# Minibinder substitutions against a cyclophilin-like protein

The target is a cyclophilin TM1367-like domain-containing protein from a Thermoprotei archaeon.

Target sequence: MAIPRGAWVEVPIGEFEREAEAILSEAERRAGGGGLPEGVEITFRRLPPGFRLLPGWLEGALPIPSGPIYGSEAIAVVGGREVPLGELLIVGMYDGASGQGVLLRDEEIEPQVEGVRRAARALLAGALELR

Starting binder sequence: SRREAVRELIRLAEEAIDAVDDGDDREAERVIREIRRSPLSETAEDLVIVLEGYAEAVRRGERRPAIVFFFSARLIIIRLRQQL

Computed backbone of the complex, before any changes:
Amino acid sequence: MAIPRGAWVEVPIGEFEREAEAILSEAERRAGGGGLPEGVEITFRRLPPGFRLLPGWLEGALPIPSGPIYGSEAIAVVGGREVPLGELLIVGMYDGASGQGVLLRDEEIEPQVEGVRRAARALLAGALELR
Amino acid sequence: SRREAVRELIRLAEEAIDAVDDGDDREAERVIREIRRSPLSETAEDLVIVLEGYAEAVRRGERRPAIVFFFSARLIIIRLRQQL
């Protein structure tokens, strides 16, 4: 899907991490909030500094390295067991050379939150079908 | 002049992003061909890589790659603006 106008903002180095953290923390709170199936909780693991979203051969060709991507991986917790959902929350990327980053606004955050919640609901439905 | 080339490349990059956002694949391809003609050849090659990547990811409905290519394109534009 395209990134619509108004769904992103340029942010200078001094503000990037704080702004990205605020956005990501709120997204995580919404994704893990109420309305999930009984016995299903969601936890998040922050993406490591070396995280690569694209294949290594393509990543090496990019003019601006894709790290650091500011985001987290969504993980379902069912009966105390962690089950990766295969979903991410991605909120921004920073470029040290320009001293600037780009952050996504709510229009691009909400679909990701809903994707995490949809995956969590599908997990329970799949377990019932396998009985 | 170099500044004029930088301004034109920024304009073209913005137009390409807009065309992709509008789903106008033919317009996106047309603008990217114009980017290739820029005298700022290294930056133009970089933009072509990320803009074609953005267009392909959007066309395929692949949100995560689209976000990465979009970020890269925006940051190249930011670097260009800093040369003005």

All structures here, and the binding outcomes drawn from them, are computed rather than measured.

## Arg74Asn

The starting binder is the template until a variant improves on it. What does Arg74Asn do in its fourth helix?

Prediction: The variant is far less likely to bind, and the template stays. Arg74 packs against Trp8 on a target strand, while the variant cannot be placed confidently. Asparagine may be too short to cover that ring.

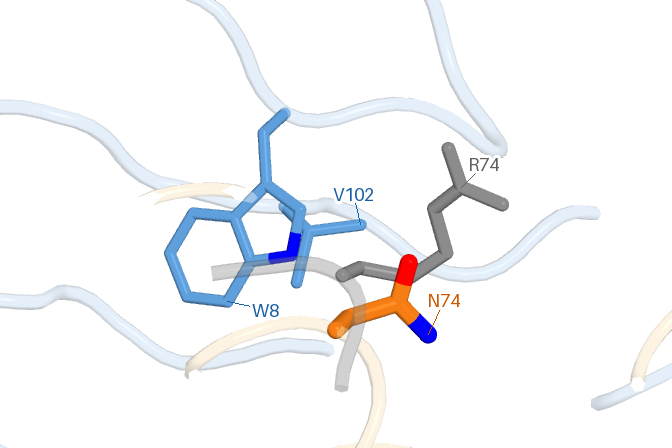
Arg74Asn near target Trp8 and Val102, with the old side chain gray, the new one orange and target residues blue. Each close-up shows one of several predicted models, with close polar atoms joined by dashes; only those that persist from model to model count as bonds in the text.

## Arg79Val

How does Arg79Val, further along that helix, fare?

Prediction: Binding becomes much less likely, with no reliable modelled arrangement. Arg79 lies against target Ile64 and forms a salt bridge with target Asp95. Valine has neither the reach nor the charge these contacts probably need.

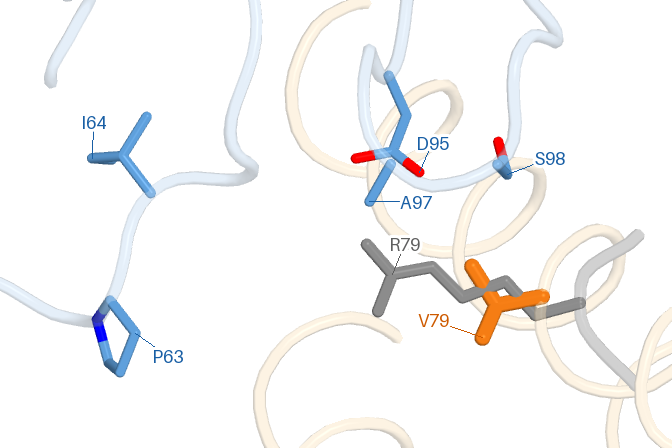
Arg79Val near target Ile64 and Asp95.

## Tyr54Met

What follows from Tyr54Met in the third helix?

Prediction: The likelihood of binding is about unchanged. Tyrosine's hydrogen bond to the backbone of target Ile3 disappears, and methionine makes no lasting contact. Binder Asp21 now bonds to that backbone, possibly compensating.

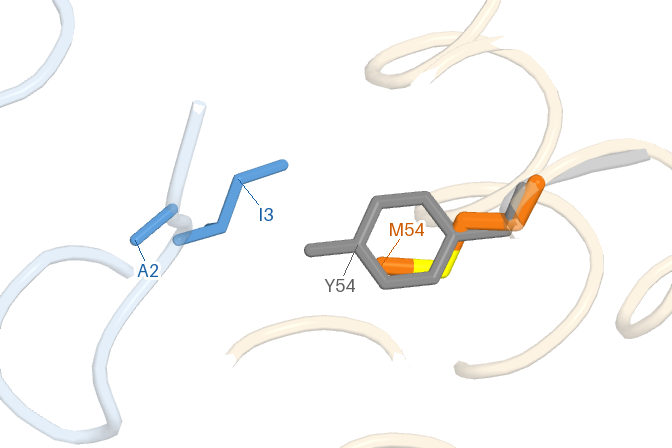
Tyr54Met near target Ala2 and Ile3.

## Arg74Gly

What happens when Arg74Gly removes the side chain?

Prediction: The model finds binding far less likely. Glycine only grazes target Trp8, and the binder shifts, losing contacts with target Ala2, Ile3 and Arg5. Binder Asp21 gains a salt bridge with target Arg105 but sits near the like charges of Glu107 and Glu108.

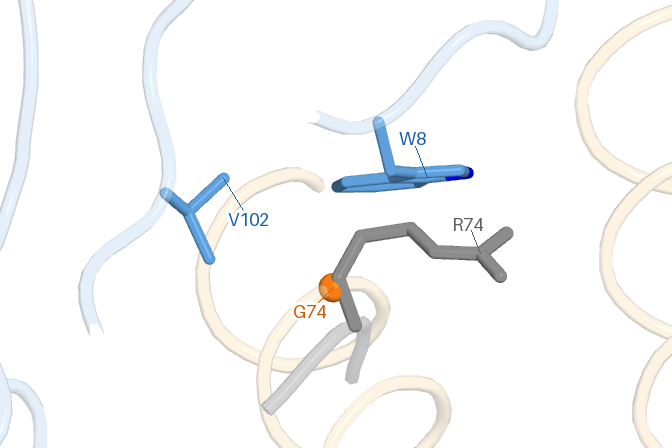
Arg74Gly near target Trp8 and Val102.

## Asp46Phe

Does Asp46Phe in the third helix change the outlook?

Prediction: The variant is about as likely to bind as the template. Both side chains rest on Pro63 in a target loop. Binder Ile49 gains target Leu62 while binder Val50 loses Pro63, suggesting that packing is merely redistributed.

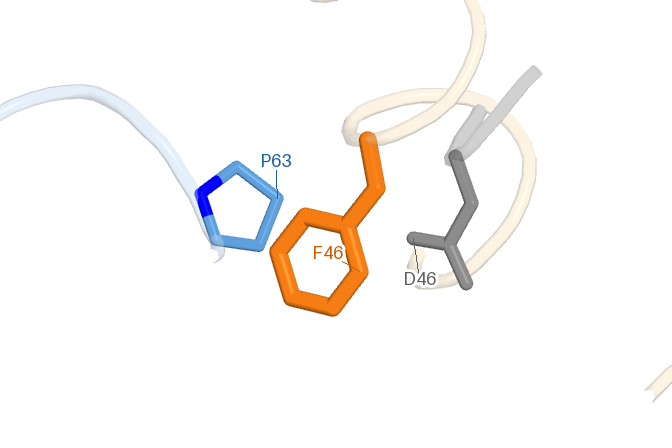
Asp46Phe beside target Pro63.

## Arg74Glu

What does reversing the charge with Arg74Glu do?

Prediction: The modelled chance of binding drops sharply, and the binder's placement becomes uncertain. Glutamate may cover target Trp8 less well than arginine, and target Glu10 could repel it.

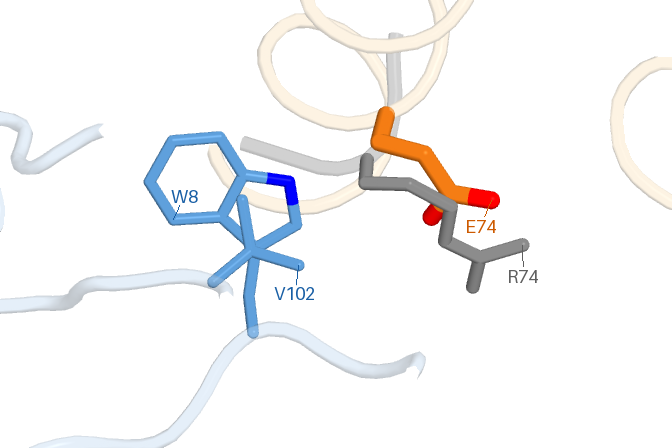
Arg74Glu near target Trp8 and Val102.

## Phe71Tyr

How does Phe71Tyr affect the fourth helix's fit?

Prediction: This variant is far less likely to bind. Tyrosine keeps phenylalanine's packing against target Gly92, Met93, Val102 and Leu104 and adds hydrogen bonds to the backbone of Val91 and Gly92. The contacts alone do not explain the decline, though burying a hydroxyl in this largely nonpolar patch may cost more than the bonds repay.

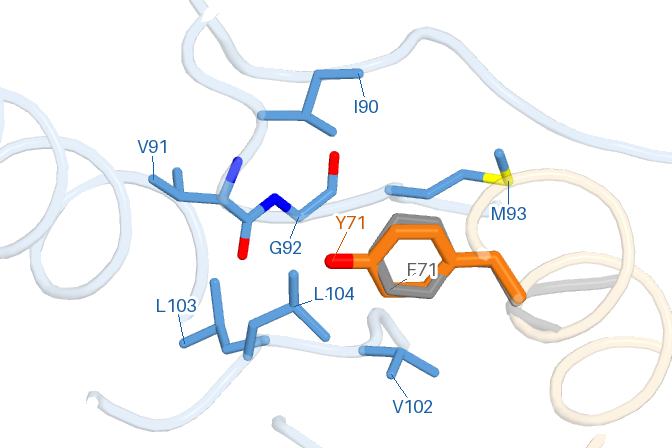
Phe71Tyr among target Val91, Gly92, Met93, Val102 and Leu104.

## Arg74Trp

What comes of Arg74Trp?

Prediction: Binding is roughly as likely as before, so arginine stays. Tryptophan keeps the contact with target Trp8 and also reaches target Arg5. Broad coverage of the ring seems to matter more than positive charge.

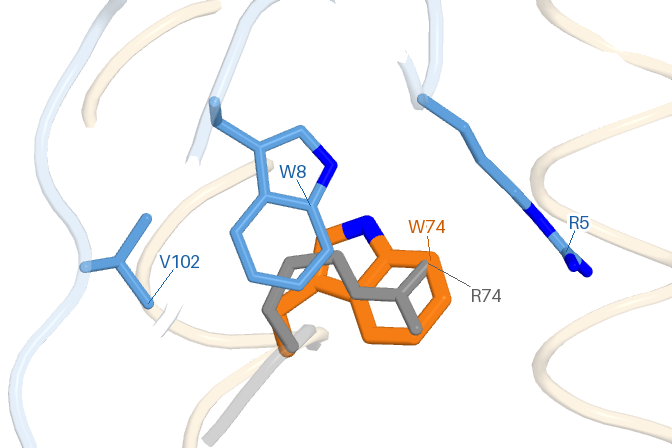
Arg74Trp near target Arg5 and Trp8.

## Pro65Gly

What is the effect of Pro65Gly, early in the fourth helix?

Prediction: The variant is more likely to bind and becomes the template. Proline touches target Leu54, whereas glycine has no steady partner. Binder Asp46 and Val50 move from target Pro63 to target Pro65, and binder Glu56 gains target Trp57. Removing the rigid ring may let the helices settle differently.

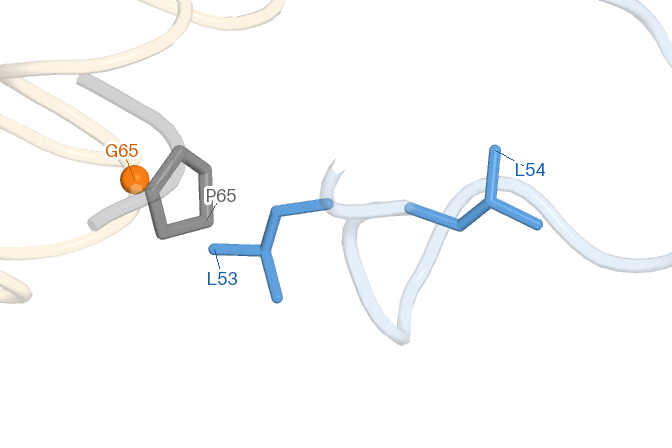
Pro65Gly near target Leu53 and Leu54.

## Asp18Glu

On this template, what does Asp18Glu do in the first helix?

Prediction: The chance of binding hardly moves. Aspartate forms a salt bridge with target Arg5, while the longer glutamate finds no consistent partner. That bridge appears dispensable.

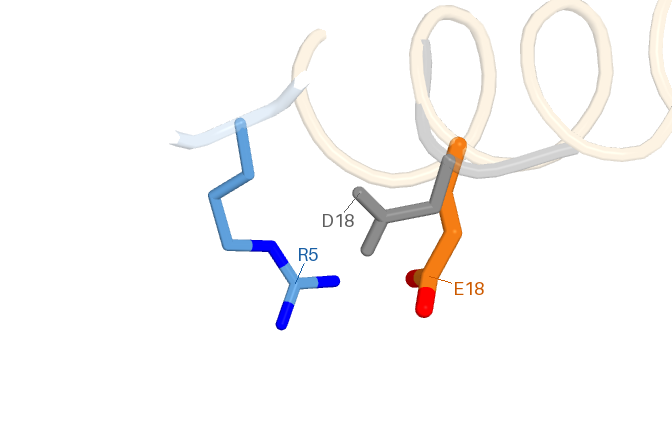
Asp18Glu near target Arg5.

## Phe70His

How does Phe70His in the fourth helix compare?

Prediction: The model rates binding about equally likely. Histidine packs against target Ile3 and Trp8 as phenylalanine does, suggesting that a smaller, more polar aromatic ring can serve.

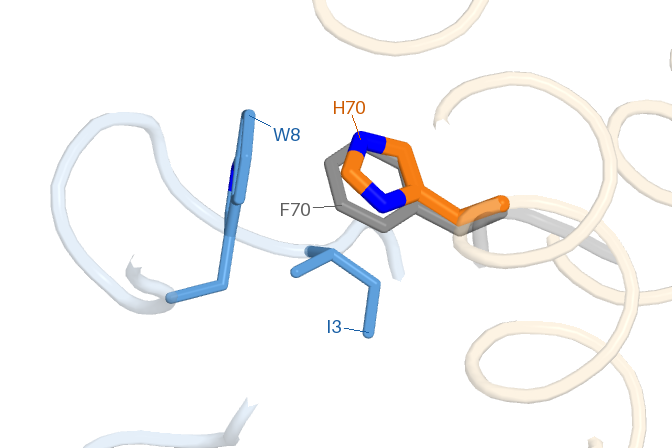
Phe70His beside target Ile3 and Trp8.

## Ile78Pro

What happens with Ile78Pro, late in that helix?

Prediction: Binding is neither more nor less likely to any clear degree. Isoleucine touches target Glu10 and Gln100; proline keeps Gln100 and trades Glu10 for Ser98. Proline usually disturbs helices, but the nearby helix end may soften that cost.

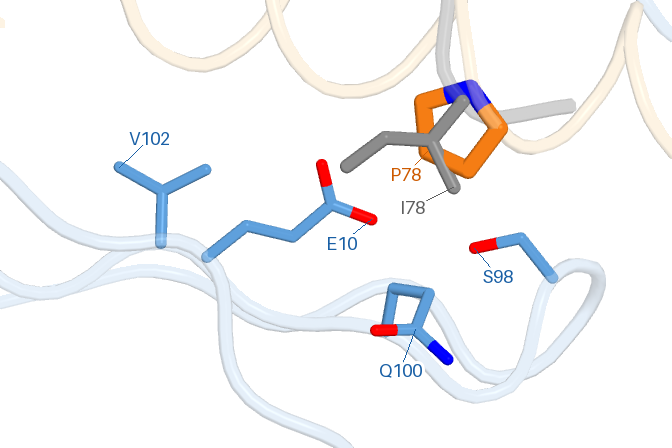
Ile78Pro near target Glu10, Ser98 and Gln100.

## Arg64Val

Where does Arg64Val, near the start of that helix, leave the design?

Prediction: It remains about as likely to bind. Arginine packs against target Leu53, Leu88 and Ile90, hydrogen-bonds to the Gly86 backbone and pairs with Glu87. Valine keeps only Leu88, so the other contacts apparently contribute little.

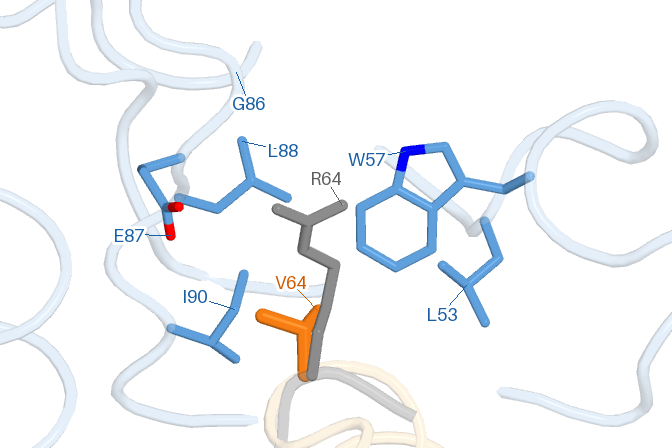
Arg64Val near target Leu53, Gly86, Glu87, Leu88 and Ile90.

## Phe70Leu

What does Phe70Leu do?

Prediction: Binding is far less likely, and no confident arrangement emerges. Leucine is nonpolar but lacks the flat ring that phenylalanine and histidine lay against target Ile3 and Trp8, so shape probably matters here.

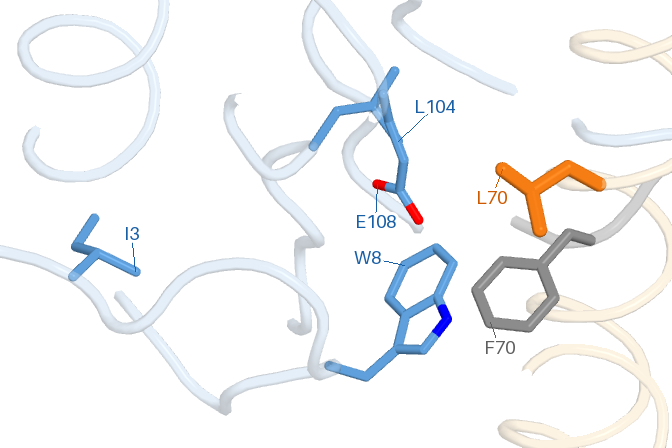
Phe70Leu near target Ile3 and Trp8.

## Asp21Asn

How does Asp21Asn in the first helix fare?

Prediction: The model makes this variant more likely to bind, and it becomes the template, retaining Gly65. Asparagine keeps aspartate's packing on target Ala2 and adds a hydrogen bond to the Ile3 backbone. A neutral amide, able to donate and accept hydrogen bonds, plausibly suits this loop better.

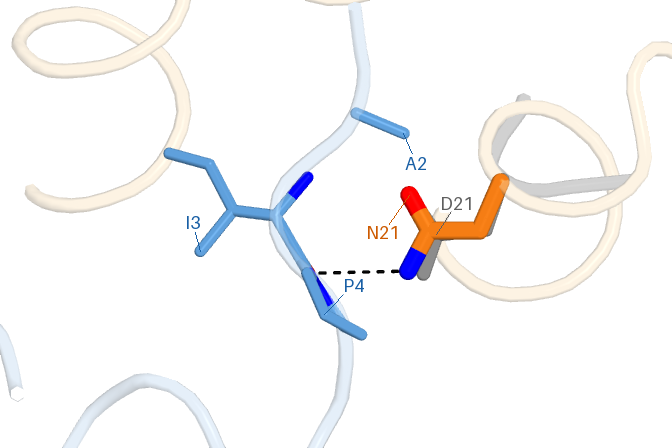
Asp21Asn beside target Ala2, Ile3 and Pro4.

## Phe70Leu with Asn21

What does Phe70Leu do with Asn21 in place?

Prediction: Again the variant is much less likely to bind. The binder shifts, and leucine meets target Glu108 instead of Ile3 and Trp8. Binder Asn21 and Tyr54 both lose their bonds to the Ile3 backbone, suggesting that the ring helps hold this region in position.

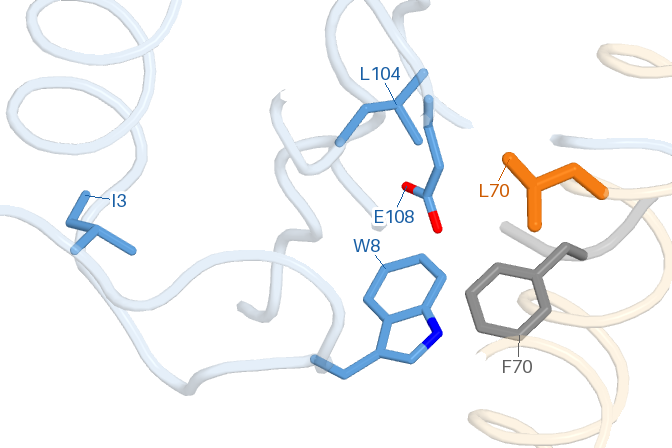
Phe70Leu near target Ile3, Trp8 and Glu108.

## Phe71Leu

What results from Phe71Leu?

Prediction: Binding becomes more likely, and this variant takes over as template. Leucine keeps target Gly92, Met93 and Val102 but gives up Leu103 and Leu104. Fewer contacts do not explain a gain, but together with the tyrosine result this suggests a site suited to compact, nonpolar side chains.

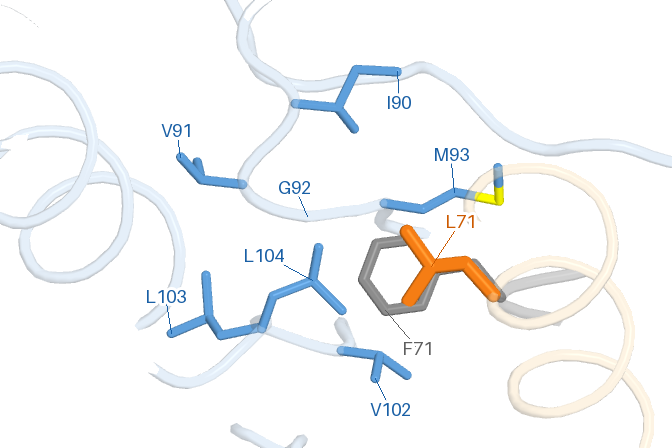
Phe71Leu among target Gly92, Met93, Val102, Leu103 and Leu104.

## Leu75Lys

One helical turn along, what does Leu75Lys do?

Prediction: The variant is less likely to bind. Leucine packs against target Met93, Tyr94, Asp95 and Val102. Lysine keeps only Asp95 and hydrogen-bonds to the backbone of target Pro65, probably a poor exchange for the nonpolar packing.

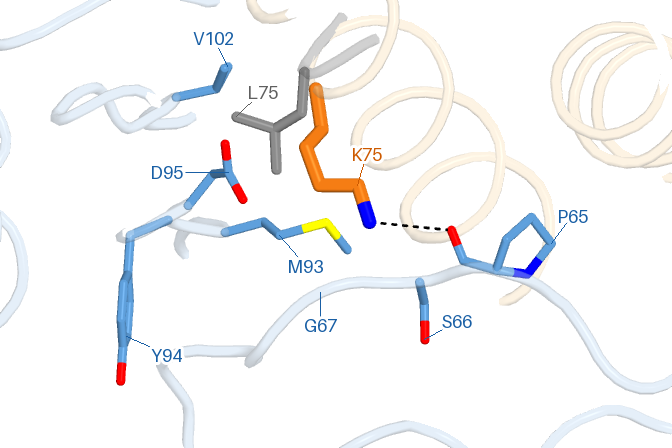
Leu75Lys near target Pro65, Met93, Tyr94, Asp95 and Val102.

## Arg74Tyr

How does Arg74Tyr compare with this template?

Prediction: The modelled likelihood of binding falls, so arginine remains. Both residues touch target Trp8 and Val102, and contacts elsewhere are both gained and lost, leaving the decline unexplained. Covering Trp8 is apparently not sufficient by itself.

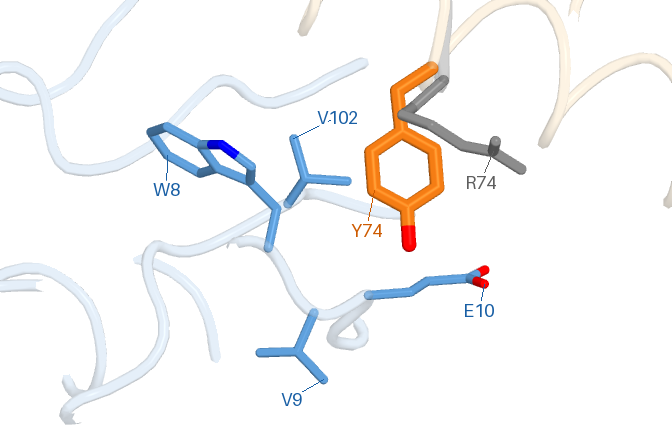
Arg74Tyr near target Trp8, Glu10 and Val102.

## The final design

The best design combines Pro65Gly, Asp21Asn and Phe71Leu. By the model, it has a confident interface and is far more likely to bind than the starting binder.

Final binder sequence: SRREAVRELIRLAEEAIDAVNDGDDREAERVIREIRRSPLSETAEDLVIVLEGYAEAVRRGERRGAIVFFLSARLIIIRLRQQL

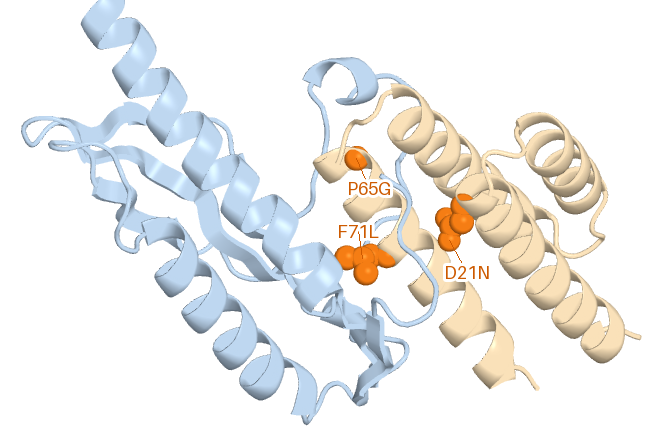
The final complex, with the target pale blue, the binder pale orange and side chains that differ from the start as orange spheres.

## What this target wants

The predictions favor an interface carried by binder positions 70, 71, 74, 75 and 79 on the fourth helix. Position 70 needs an aromatic ring against target Ile3 and Trp8. Leucines suit 71 and 75, over target Met93 and Val102. Arginine suits 74, beside target Trp8, with tryptophan a comparable alternative, and also 79, opposite target Asp95.

Around this core, the model prefers asparagine at binder position 21, bonded to the target's Ile3 backbone, and glycine over proline at 65. Binder positions 18, 46, 54, 64 and 78 each tolerate the one substitution tried.

The predictions argue against leucine at 70, tyrosine at 71, lysine at 75, valine at 79, and glycine, asparagine, glutamate or tyrosine at 74. An added hydrogen bond does not guarantee a better predicted binder, particularly where it brings a polar group into nonpolar packing.